Side-chain replacements in an antibody Fv directed at a Pseudomonas ABM domain-containing protein

The target, an ABM domain-containing protein from Pseudomonas, had the sequence: MEIGFMSGLMKSAMGFEVNMDDEFADKICNILGLLEIGSSGVAGCELRKVAESNSWIIEFFWRDEQSMHAHFRSCQLQELIKLLASRSRKIVFECDSE

The starting Fv had the sequence: VH: DVQLQESGPGLVKPSQSLSLTCSVTGYPIAFANFWNWIRQFPGNKLEWMGYIRGLDYTRYNPSLKNRVSITRDTSKNQFFLKLNSVTAEDTARYYCTRGGYPSAYWGQGTLVTVSA VL: DIVMTQSQKFMSTSVGDRVSITCKASQNIKNYLAWYQQKPGQSPKLLIYSANKRFTGVPDRFTGSGSGTDFTLTINNMKSEDLADYFCQQGYTAPFTFGAGTKLELK

The predicted pose of the binder on its target:
């Protein structure tokens, strides 16, 4: 299911460290949900925990490279970074080299 | 081309449990989004019942007084509603949706009648 | 719980009119407000999110406005296919409550 859907999509990720609670995770997921229904070109997003404690990854799946690059300059990304920065550390970005 | 489809019994007796399945196609439910159950009563009033989201976190409407549980099976791309101790007041059309407060995608809804 | 009030249960209008449907929140919800359209026998459909942003495919005659506690859905150049129930929903804090709806009717 997931592999077939994600085939041909560009990926990017944000990594961060936070002592996650339910309300903070809700705020993150709400911003991610709004990205999916807007005109950003996001096909999907996933929030997951790295096996170690307090490390988290948001994966973004993009319909095309232009949409992914536009997001890096977007107000939505700025809003997400501001939220993450309020409680998180080691915010890093990764892009799919494809 | 995201599609949601509710399924389950249309008639439930009082004091029993209501169980519904939402089958999702065209989008993985493992993604960080909200997967909701929303019901619509006779007279058109809408009530958000709860969601399950990424990390299997759930949140429920307190009005349901802990009668509700929402679970998912990401390998089948399905999520589920269980509502315990139903009464006639739980008669409604039940929808599954994708998206939190802006539910962008809705199933067709399934009518559940609670009657003796 | 945040109470969402749609004071107009029914509204009568004519094709071509400008129609405004209101929704009031019992406390400040910023711009976390959505509008839905529901036609008879159909599921609700998202029209507006974040108070003023149109969902994909929604005609530009539908506009949302407001912030805080007072919100408005405006339909410019009313068409017969716009006959429906309209619901607001707040997404600021759970439970994500809906207004009681406004039914739009043609004269």
């Amino acid at each position: 299911m997931e592999i077939g859907f994600m085939s041909g999509l560009m990926k990017s990720a944000m990594g961060f460290e936070v002592n996650m609670d339910d309300e903070f995770a809700d705020k993150i997921c709400n911003i991610l949900g709004l990205l999916e229904i807007g005109s950003s070109g996001v096909a999907g997003c996933e929030l997951r925990k790295v096996a170690e404690s307090n490390s988290w990854i948001i994966e973004f799946f993009w319909r095309d490279e232009q949409s992914m690059h536009a997001h890096f300059r977007s107000c939505q990304l700025q809003e997400l970074i501001k939220l993450l920065a309020s409680r998180s550390r080691k915010i890093v970005f990764e892009c799919d080299s494809e | 081309d995201v599609q949601l489809q509710e399924s389950g019994p249309g008639l439930v007796k009082p004091s029993q449990s209501l169980s519904l399945t939402c089958s999702v196609t065209g989008y993985p439910i493992a993604f960080a989004n909200f997967w909701n159950w929303i019901r619509q009563f006779p007279g058109n009033k809408l009530e958000w019942m709860g969601y399950i989201r990424g990390l299997d976190y759930t949140r429920y409407n307190p009005s349901l007084k802990n009668r509700v549980s929402i679970t998912r099976d990401t390998s089948k791309n399905q999520f589920f509603l269980k509502l315990n101790s139903v009464t006639a007041e739980d008669t409604a059309r039940y929808y599954c949706t994708r998206g939190g407060y802006p539910s962008a995608y809705w199933g067709q809804g399934t009518l559940v009648t609670v009657s003796a | 719980d945040i109470v969402m009030t749609q004071s107009q249960k029914f509204m009568s209008t004519s094709v071509g009119d400008r129609v405004s449907i209101t929704c009031k929140a019992s406390q400040n919800i910023k711009n976390y407000l959505a509008w839905y359209q529901q036609k008879p026998g159909q599921s609700p459909k998202l029209l507006i999110y974040s108070a003023n942003k149109r969902f994909t495919g929604v005609p530009d005659r539908f506009t949302g406005s407001g912030s805080g506690t007072d919100f408005t859905l405006t339909i410019n150049n009313m068409k017969s296919e716009d006959l429906a129930d309209y619901f607001c929903q707040q997404g600021y804090t759970a439970p994500f409550t809906f207004g009681a709806g406004t039914k739009l009717e043609l004269k």

The site comprised a helical face from Asp22 to Ile37, neighbouring strand residues including Gly44 to Leu47 and Phe61, and an amino-terminal patch around Phe5 and Met6. All structures and binding effects were obtained by computation, none by measurement. Antibody residues are prefixed VH or VL and numbered sequentially along each chain; unprefixed residues belong to the target. Each trial modified the best design so far, the incumbent, and was compared with it.

1. VH Ala32Asn was computed to have little effect on binding. The alanine, in CDR-H1, had lain against Glu46 and Leu47 and shared a backbone hydrogen bond with Cys45. Asparagine lost that bond but reached Cys29, possibly an even exchange. Alanine was retained.

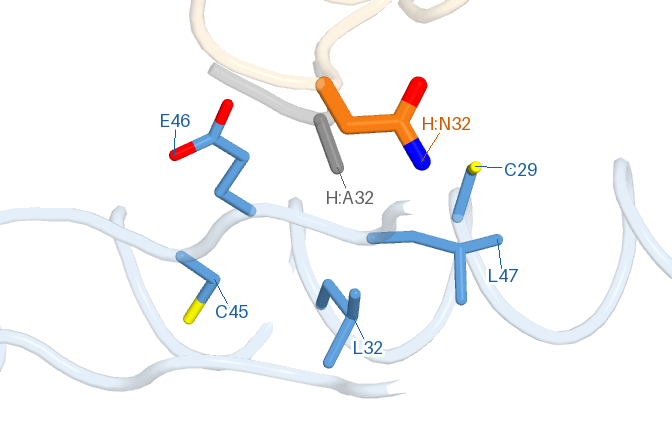
VH Ala32Asn near Cys29, Cys45, Glu46 and Leu47, with the old side chain gray, the new one orange and target residues blue. Each close-up shows one of several predicted models, with close polar atoms joined by dashes; only those that persist from model to model count as bonds in the text.

2. The VH Phe31Leu + VL Ser50Pro variant was predicted to be a weaker binder and was dropped. The CDR-H1 phenylalanine had nestled among Phe5, Met6, Gly44 and Phe61, whereas leucine reached only Met6. In CDR-L2, proline gave up the serine's marginal contact with Leu34. Poorer filling of the hydrophobic patch was the likelier cause, although neither replacement was isolated.

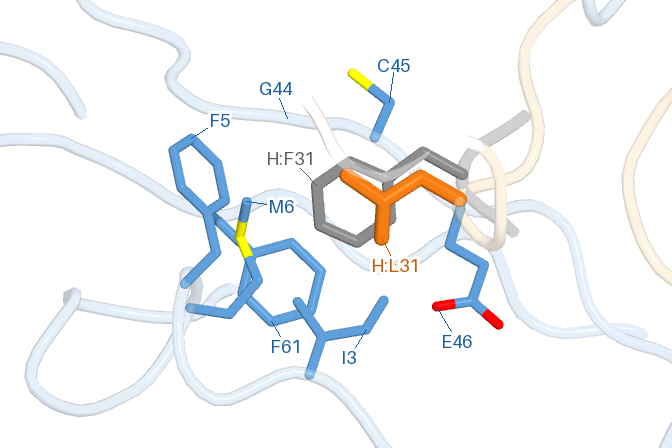
VH Phe31Leu among Phe5, Met6, Gly44 and Phe61.

3. The change VH Leu55Arg + VH Tyr57Trp + VL Ser50Lys + VL Phe55Glu greatly loosened the predicted hold and was rejected. No reliable binding geometry emerged. Previously, VH Tyr57 had rested on Asp22, VH Leu55 had grazed Leu47, Lys49 and Trp56, and the VL residues had faced Leu34 and Ile37. Charges beside these largely nonpolar surfaces may have been unfavourable.

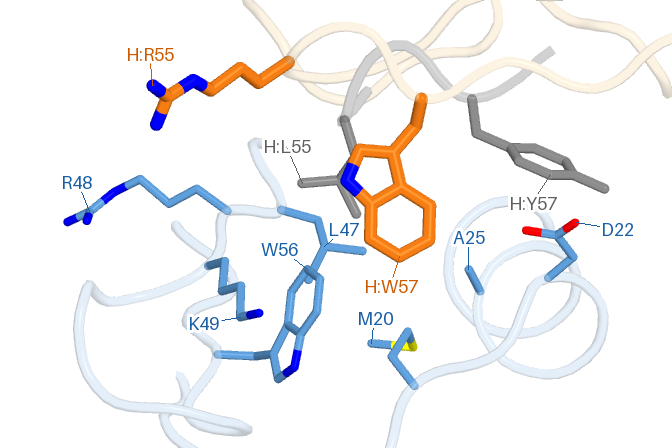
VH Tyr57Trp and VH Leu55Arg near Asp22, Leu47, Lys49 and Trp56.

4. With VH Gly26Ser + VH Arg53His in place, predicted binding stayed level, and the incumbent stood. Serine, like glycine, only brushed Phe5. In CDR-H2, histidine kept the arginine's contact with Cys29 but lost its salt bridge to Asp26. That bridge appeared dispensable here, perhaps because VH Tyr51 and VH Arg59 also engaged Asp26 in the incumbent.

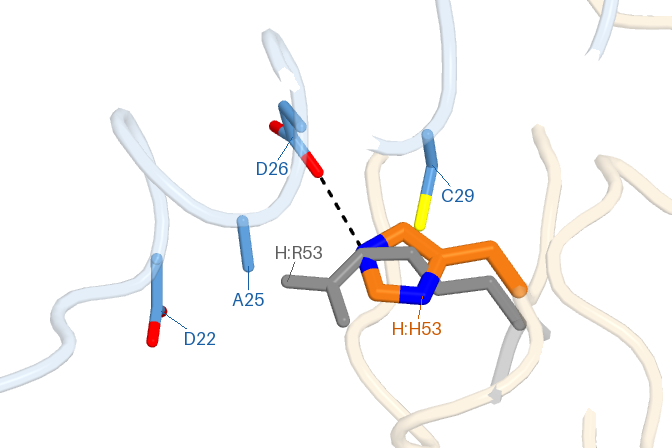
VH Arg53His near Asp26 and Cys29.

5. For VH Pro28Asp + VH Ala30Asn + VH Ala32Arg + VL Ser50Phe, the prediction was rough parity with the incumbent, which remained. The pose shifted, removing the contacts of VH 28 with Glu2 and Phe5, the faint ones of VH 30, and the hydrogen bond from VH Tyr27 to Glu36. VH Arg32 traded the Cys45 backbone bond for a salt bridge to Glu59, but lay near the like-charged Arg48. VL Phe50 settled against Leu34. Gains and losses apparently cancelled.

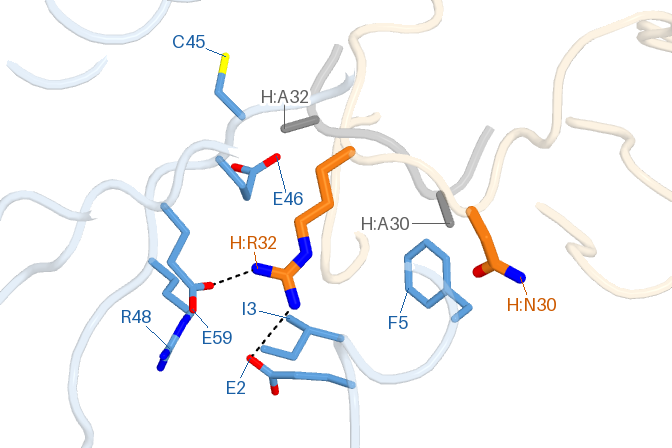
VH Ala32Arg and VH Ala30Asn near Glu2, Glu46, Arg48 and Glu59, with the old binder superposed on the new pose.

6. VH Tyr101Arg was computed to improve binding and became the incumbent. The CDR-H3 arginine preserved the tyrosine's contact with Asn30 and added a salt bridge to Asp26, while VH Arg59 gained one to Glu23. A long, positively charged side chain plausibly suited this acidic stretch of helix.

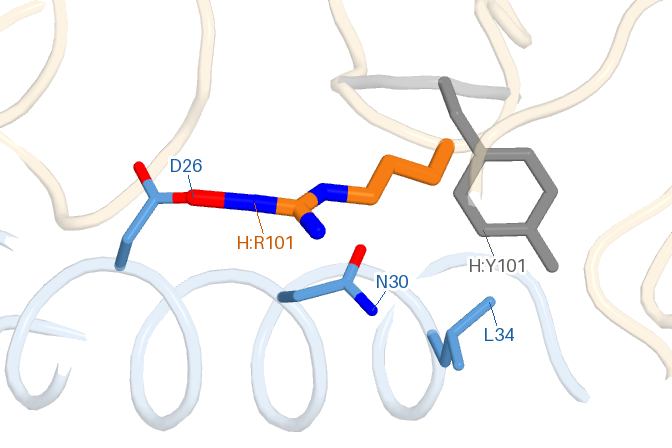
VH Tyr101Arg near Asp26, Asn30 and Leu34.

7. The VH Gly26Met variant was predicted to bind more weakly and was discarded. Glycine had skimmed Met1 and Phe5; methionine skimmed only Phe5, and the adjacent VH Tyr27 lost contact with Gly44. Since serine had been tolerated in trial 4, albeit with another replacement, added bulk may have disturbed the loop.

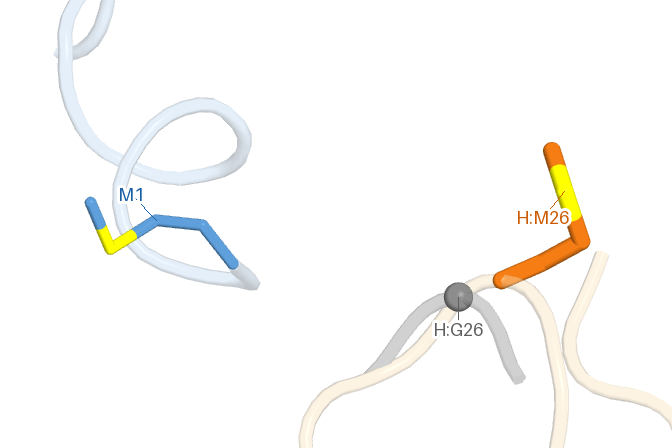
VH Gly26Met near Met1.

8. The change VL Tyr49Ile made the predicted hold much looser and was not kept. This framework position lay against Leu34 and Ile37 both before and after, so its contacts did not explain the size of the loss. Elsewhere, packing of VH Tyr27 against Glu36 and of VH Phe31 against Glu46 disappeared. The broad ring may have steadied the Fv in a way that a branched side chain could not.

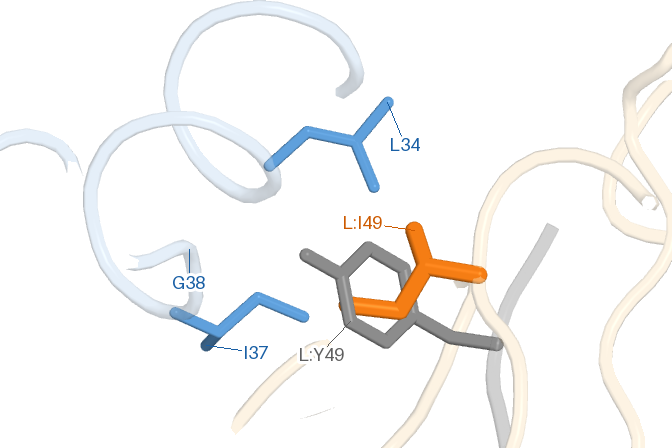
VL Tyr49Ile beside Leu34, Ile37 and Gly38.

9. With VH Arg53Leu + VL Ser50Tyr in place, predicted binding rose, and both were carried forward. In a shifted pose, leucine left the arginine's partners, Asp22, Ala25, Asp26 and Cys29, for Glu46 and Leu47. VL Tyr50 pressed against Leu34, which serine had hardly reached. VH Tyr27 exchanged its Glu36 hydrogen bond for one to the Ala43 backbone. Added nonpolar contact may have helped, but credit could not be apportioned.

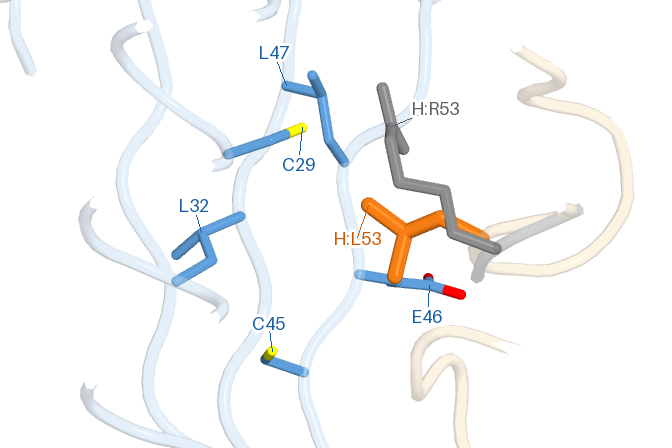
VH Arg53Leu near Cys29, Glu46 and Leu47, with the old binder superposed on the new pose.

10. For VH Ala30Thr + VH Leu53Arg + VH Leu55Pro + VH Gly100Pro, the prediction was tighter binding, and this variant became the incumbent. The pose moved again. VH Thr30 hydrogen-bonded to Glu46, where alanine had touched Glu2, and the restored VH Arg53 regained its helical contacts, including the Asp26 salt bridge. VH Pro55 met Trp56, whereas leucine had only grazed Glu46. VH Pro100 exchanged the glycine's backbone bond to Glu36 for packing along Asn30, Gly33, Leu34 and Ile37, and VH Tyr27 recovered its bond to Glu36. The prolines may also have stiffened their loops, although no replacement was isolated.

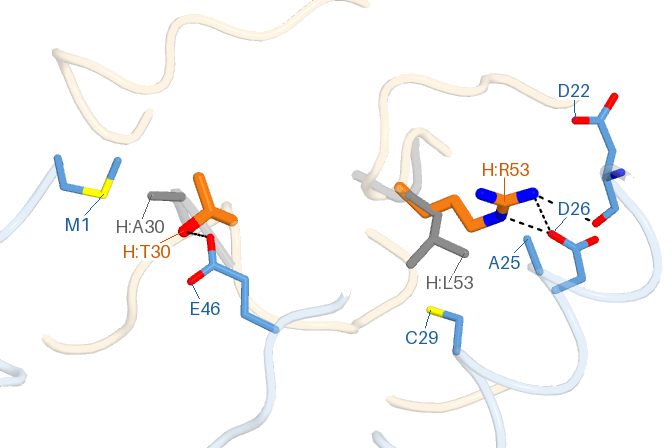
VH Leu53Arg and VH Ala30Thr near Asp22, Asp26, Cys29 and Glu46, with the old binder superposed on the new pose.

11. VH Tyr27Gln + VH Phe31Pro + VH Phe34Arg + VH Tyr57Asp was computed to be strongly detrimental to binding and was rejected. The variant could not be placed on the target with confidence. The replaced rings had engaged, respectively, Glu36, the patch around Phe5, the helix from Asp26 to Asn30, and Asp22. Removing so much aromatic surface, while introducing an acid near Asp22, probably undermined the interface.

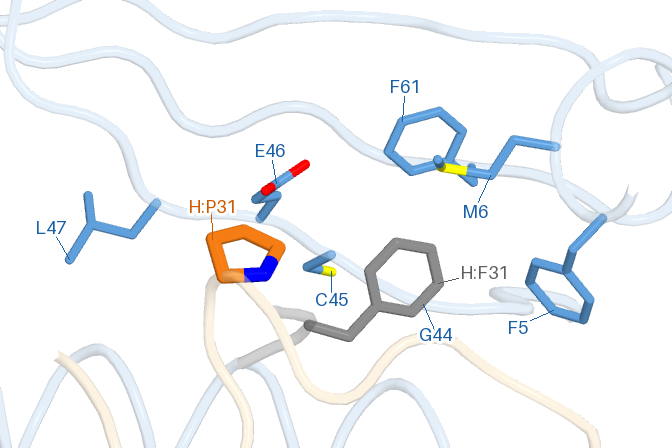
VH Phe31Pro near Phe5, Met6, Cys45 and Phe61, with the variant superposed on the earlier design's pose.

12. The VH Tyr27Asn variant was a weaker binder by prediction and was set aside. Tyrosine had both hydrogen-bonded to Glu36 and lain against it; asparagine made only glancing contact with Phe5, Glu36 and Ala43. VH Asn33 picked up a bond to Glu36, but this apparently did not make up for the ring's reach and surface.

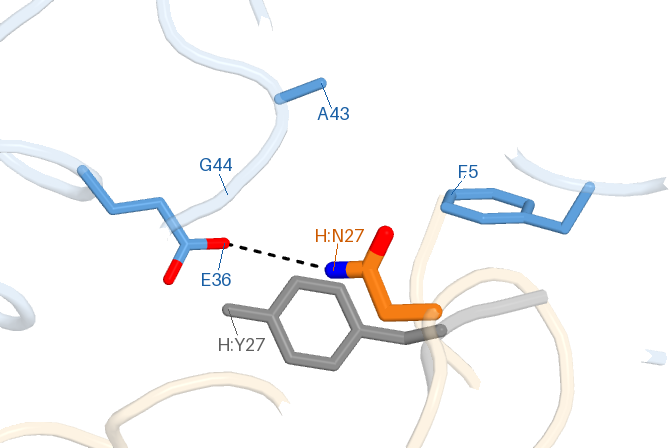
VH Tyr27Asn near Phe5, Glu36 and Ala43.

13. The change VH Arg53Phe + VH Arg59Ser + VH Arg101Tyr + VH Tyr105Phe loosened the predicted hold sharply and was discarded. The pose shifted, and the salt bridges from VH 53 and VH 59 to Asp26 vanished, with VH Phe53 turning to Ala25, Ile28, Leu32 and Leu47. VH 101 lost its backbone bond to Asn30, and VH 105 its faint contact with Glu36 and Ile37. Losing VH Arg53 had been tolerated earlier, so the combined withdrawal of positive charge was a likelier explanation.

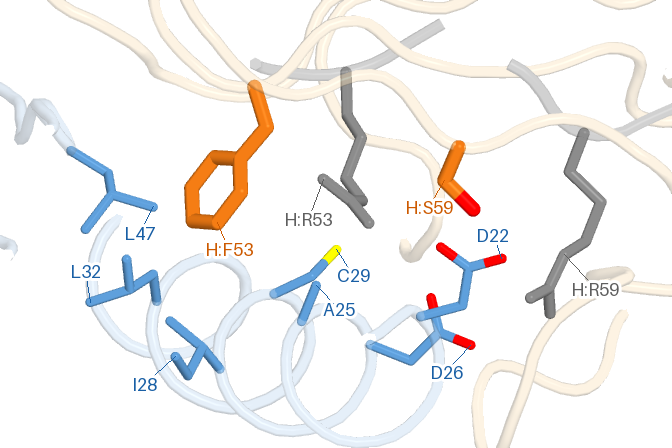
VH Arg53Phe and VH Arg59Ser near Asp22, Asp26, Leu32 and Leu47.

14. With VH Ala32Met in place, predicted binding stayed about level, so alanine was kept. Methionine preserved the Cys45 backbone bond and the contacts with Cys29, Leu32 and Cys45, and extended to Glu46 and Leu47. As in trial 1, the position seemed to accept a larger side chain without rewarding it.

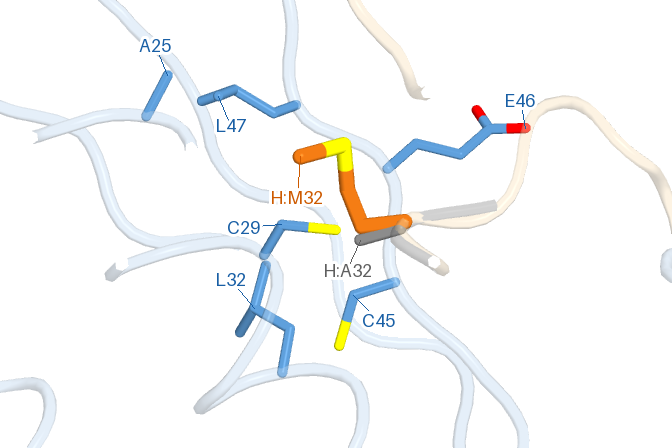
VH Ala32Met near Cys29, Leu32, Cys45, Glu46 and Leu47.

15. For VH Tyr57Asn, the prediction was binding on a par with the incumbent, which was retained. Tyrosine had rested against Asp22, while asparagine scarcely reached Asp22 or Asp26. The ring's contact at this edge of the site therefore appeared to contribute little.

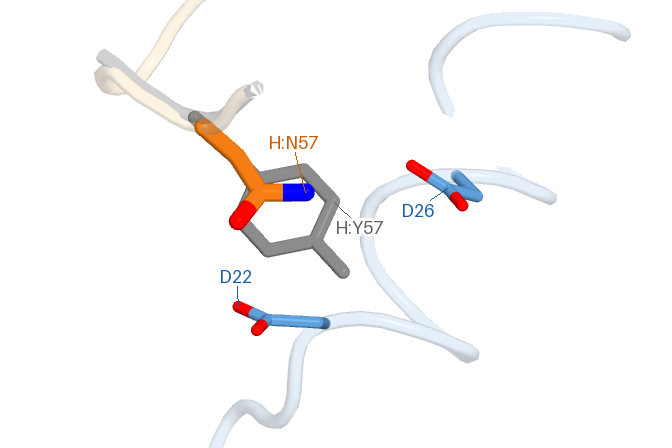
VH Tyr57Asn near Asp22 and Asp26.

16. VH Tyr51Met was computed to weaken binding greatly and was rejected. The CDR-H2 tyrosine had hydrogen-bonded to Asp26, which methionine, lacking a hydroxyl, only brushed. The pose shifted and VH Thr30 lost its bond to Glu46. Although VH Tyr57 now bonded to Asp26, it seemingly could not replace VH Tyr51 in positioning the Fv.

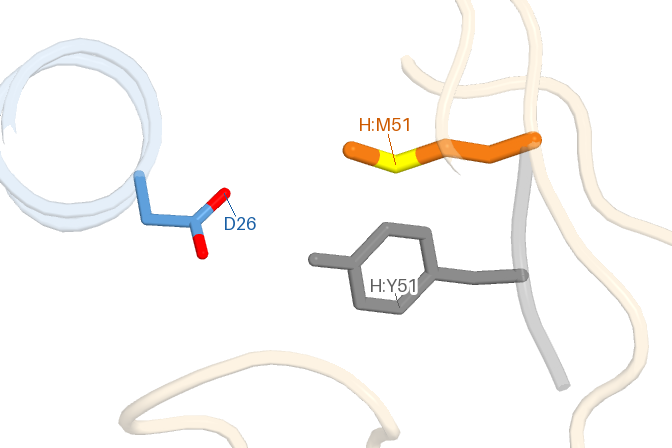
VH Tyr51Met beside Asp26.

The best design was that of trial 10, which had a confidently modelled interface and was predicted to bind far better than the start. It carried VH Ala30Thr + VH Leu55Pro + VH Gly100Pro + VH Tyr101Arg + VL Ser50Tyr, and its sequence was: VH: DVQLQESGPGLVKPSQSLSLTCSVTGYPITFANFWNWIRQFPGNKLEWMGYIRGPDYTRYNPSLKNRVSITRDTSKNQFFLKLNSVTAEDTARYYCTRGPRPSAYWGQGTLVTVSA VL: DIVMTQSQKFMSTSVGDRVSITCKASQNIKNYLAWYQQKPGQSPKLLIYYANKRFTGVPDRFTGSGSGTDFTLTINNMKSEDLADYFCQQGYTAPFTFGAGTKLELK

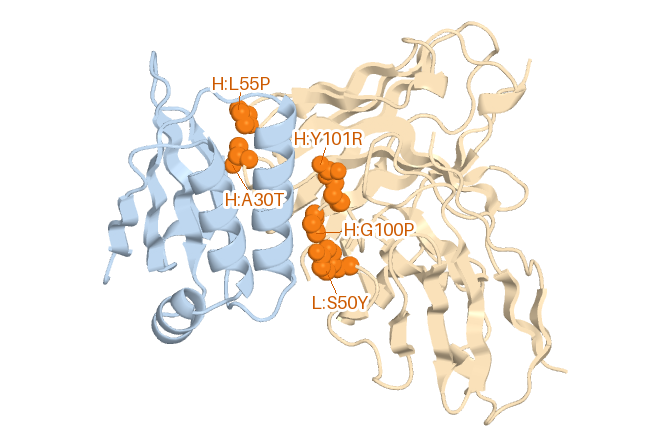
The whole final complex, with the target pale blue, the binder pale orange and side chains differing from the start as orange spheres.

Overall, the predictions favoured hydrogen-bond donors and positive charge against the target's acidic residues. VH Tyr51, VH Arg53 and VH Arg59 converged on Asp26, while VH Tyr27 and VH Arg98 engaged Glu36. Arginine was also preferred to tyrosine at VH 101, although in the final pose it contacted Asn30 without its earlier salt bridge.

Nonpolar surfaces favoured rings: VH Phe31 at Phe5, Met6 and Phe61, VH Phe34 at Cys29 and Asn30, and VL Tyr49, VL Phe55 and VH Pro100 over the Leu34 and Ile37 patch. Of these, only VL Tyr49 was tested alone; VH Thr30, VL Tyr50 and both new prolines were likewise supported only in combination. VH 32 tolerated asparagine or methionine, and VH 57 asparagine. The predictions argued against bulk at VH 26, against giving up the tyrosines at VH 27, VH 51 and VL 49, and against stripping several aromatic or positively charged side chains at once.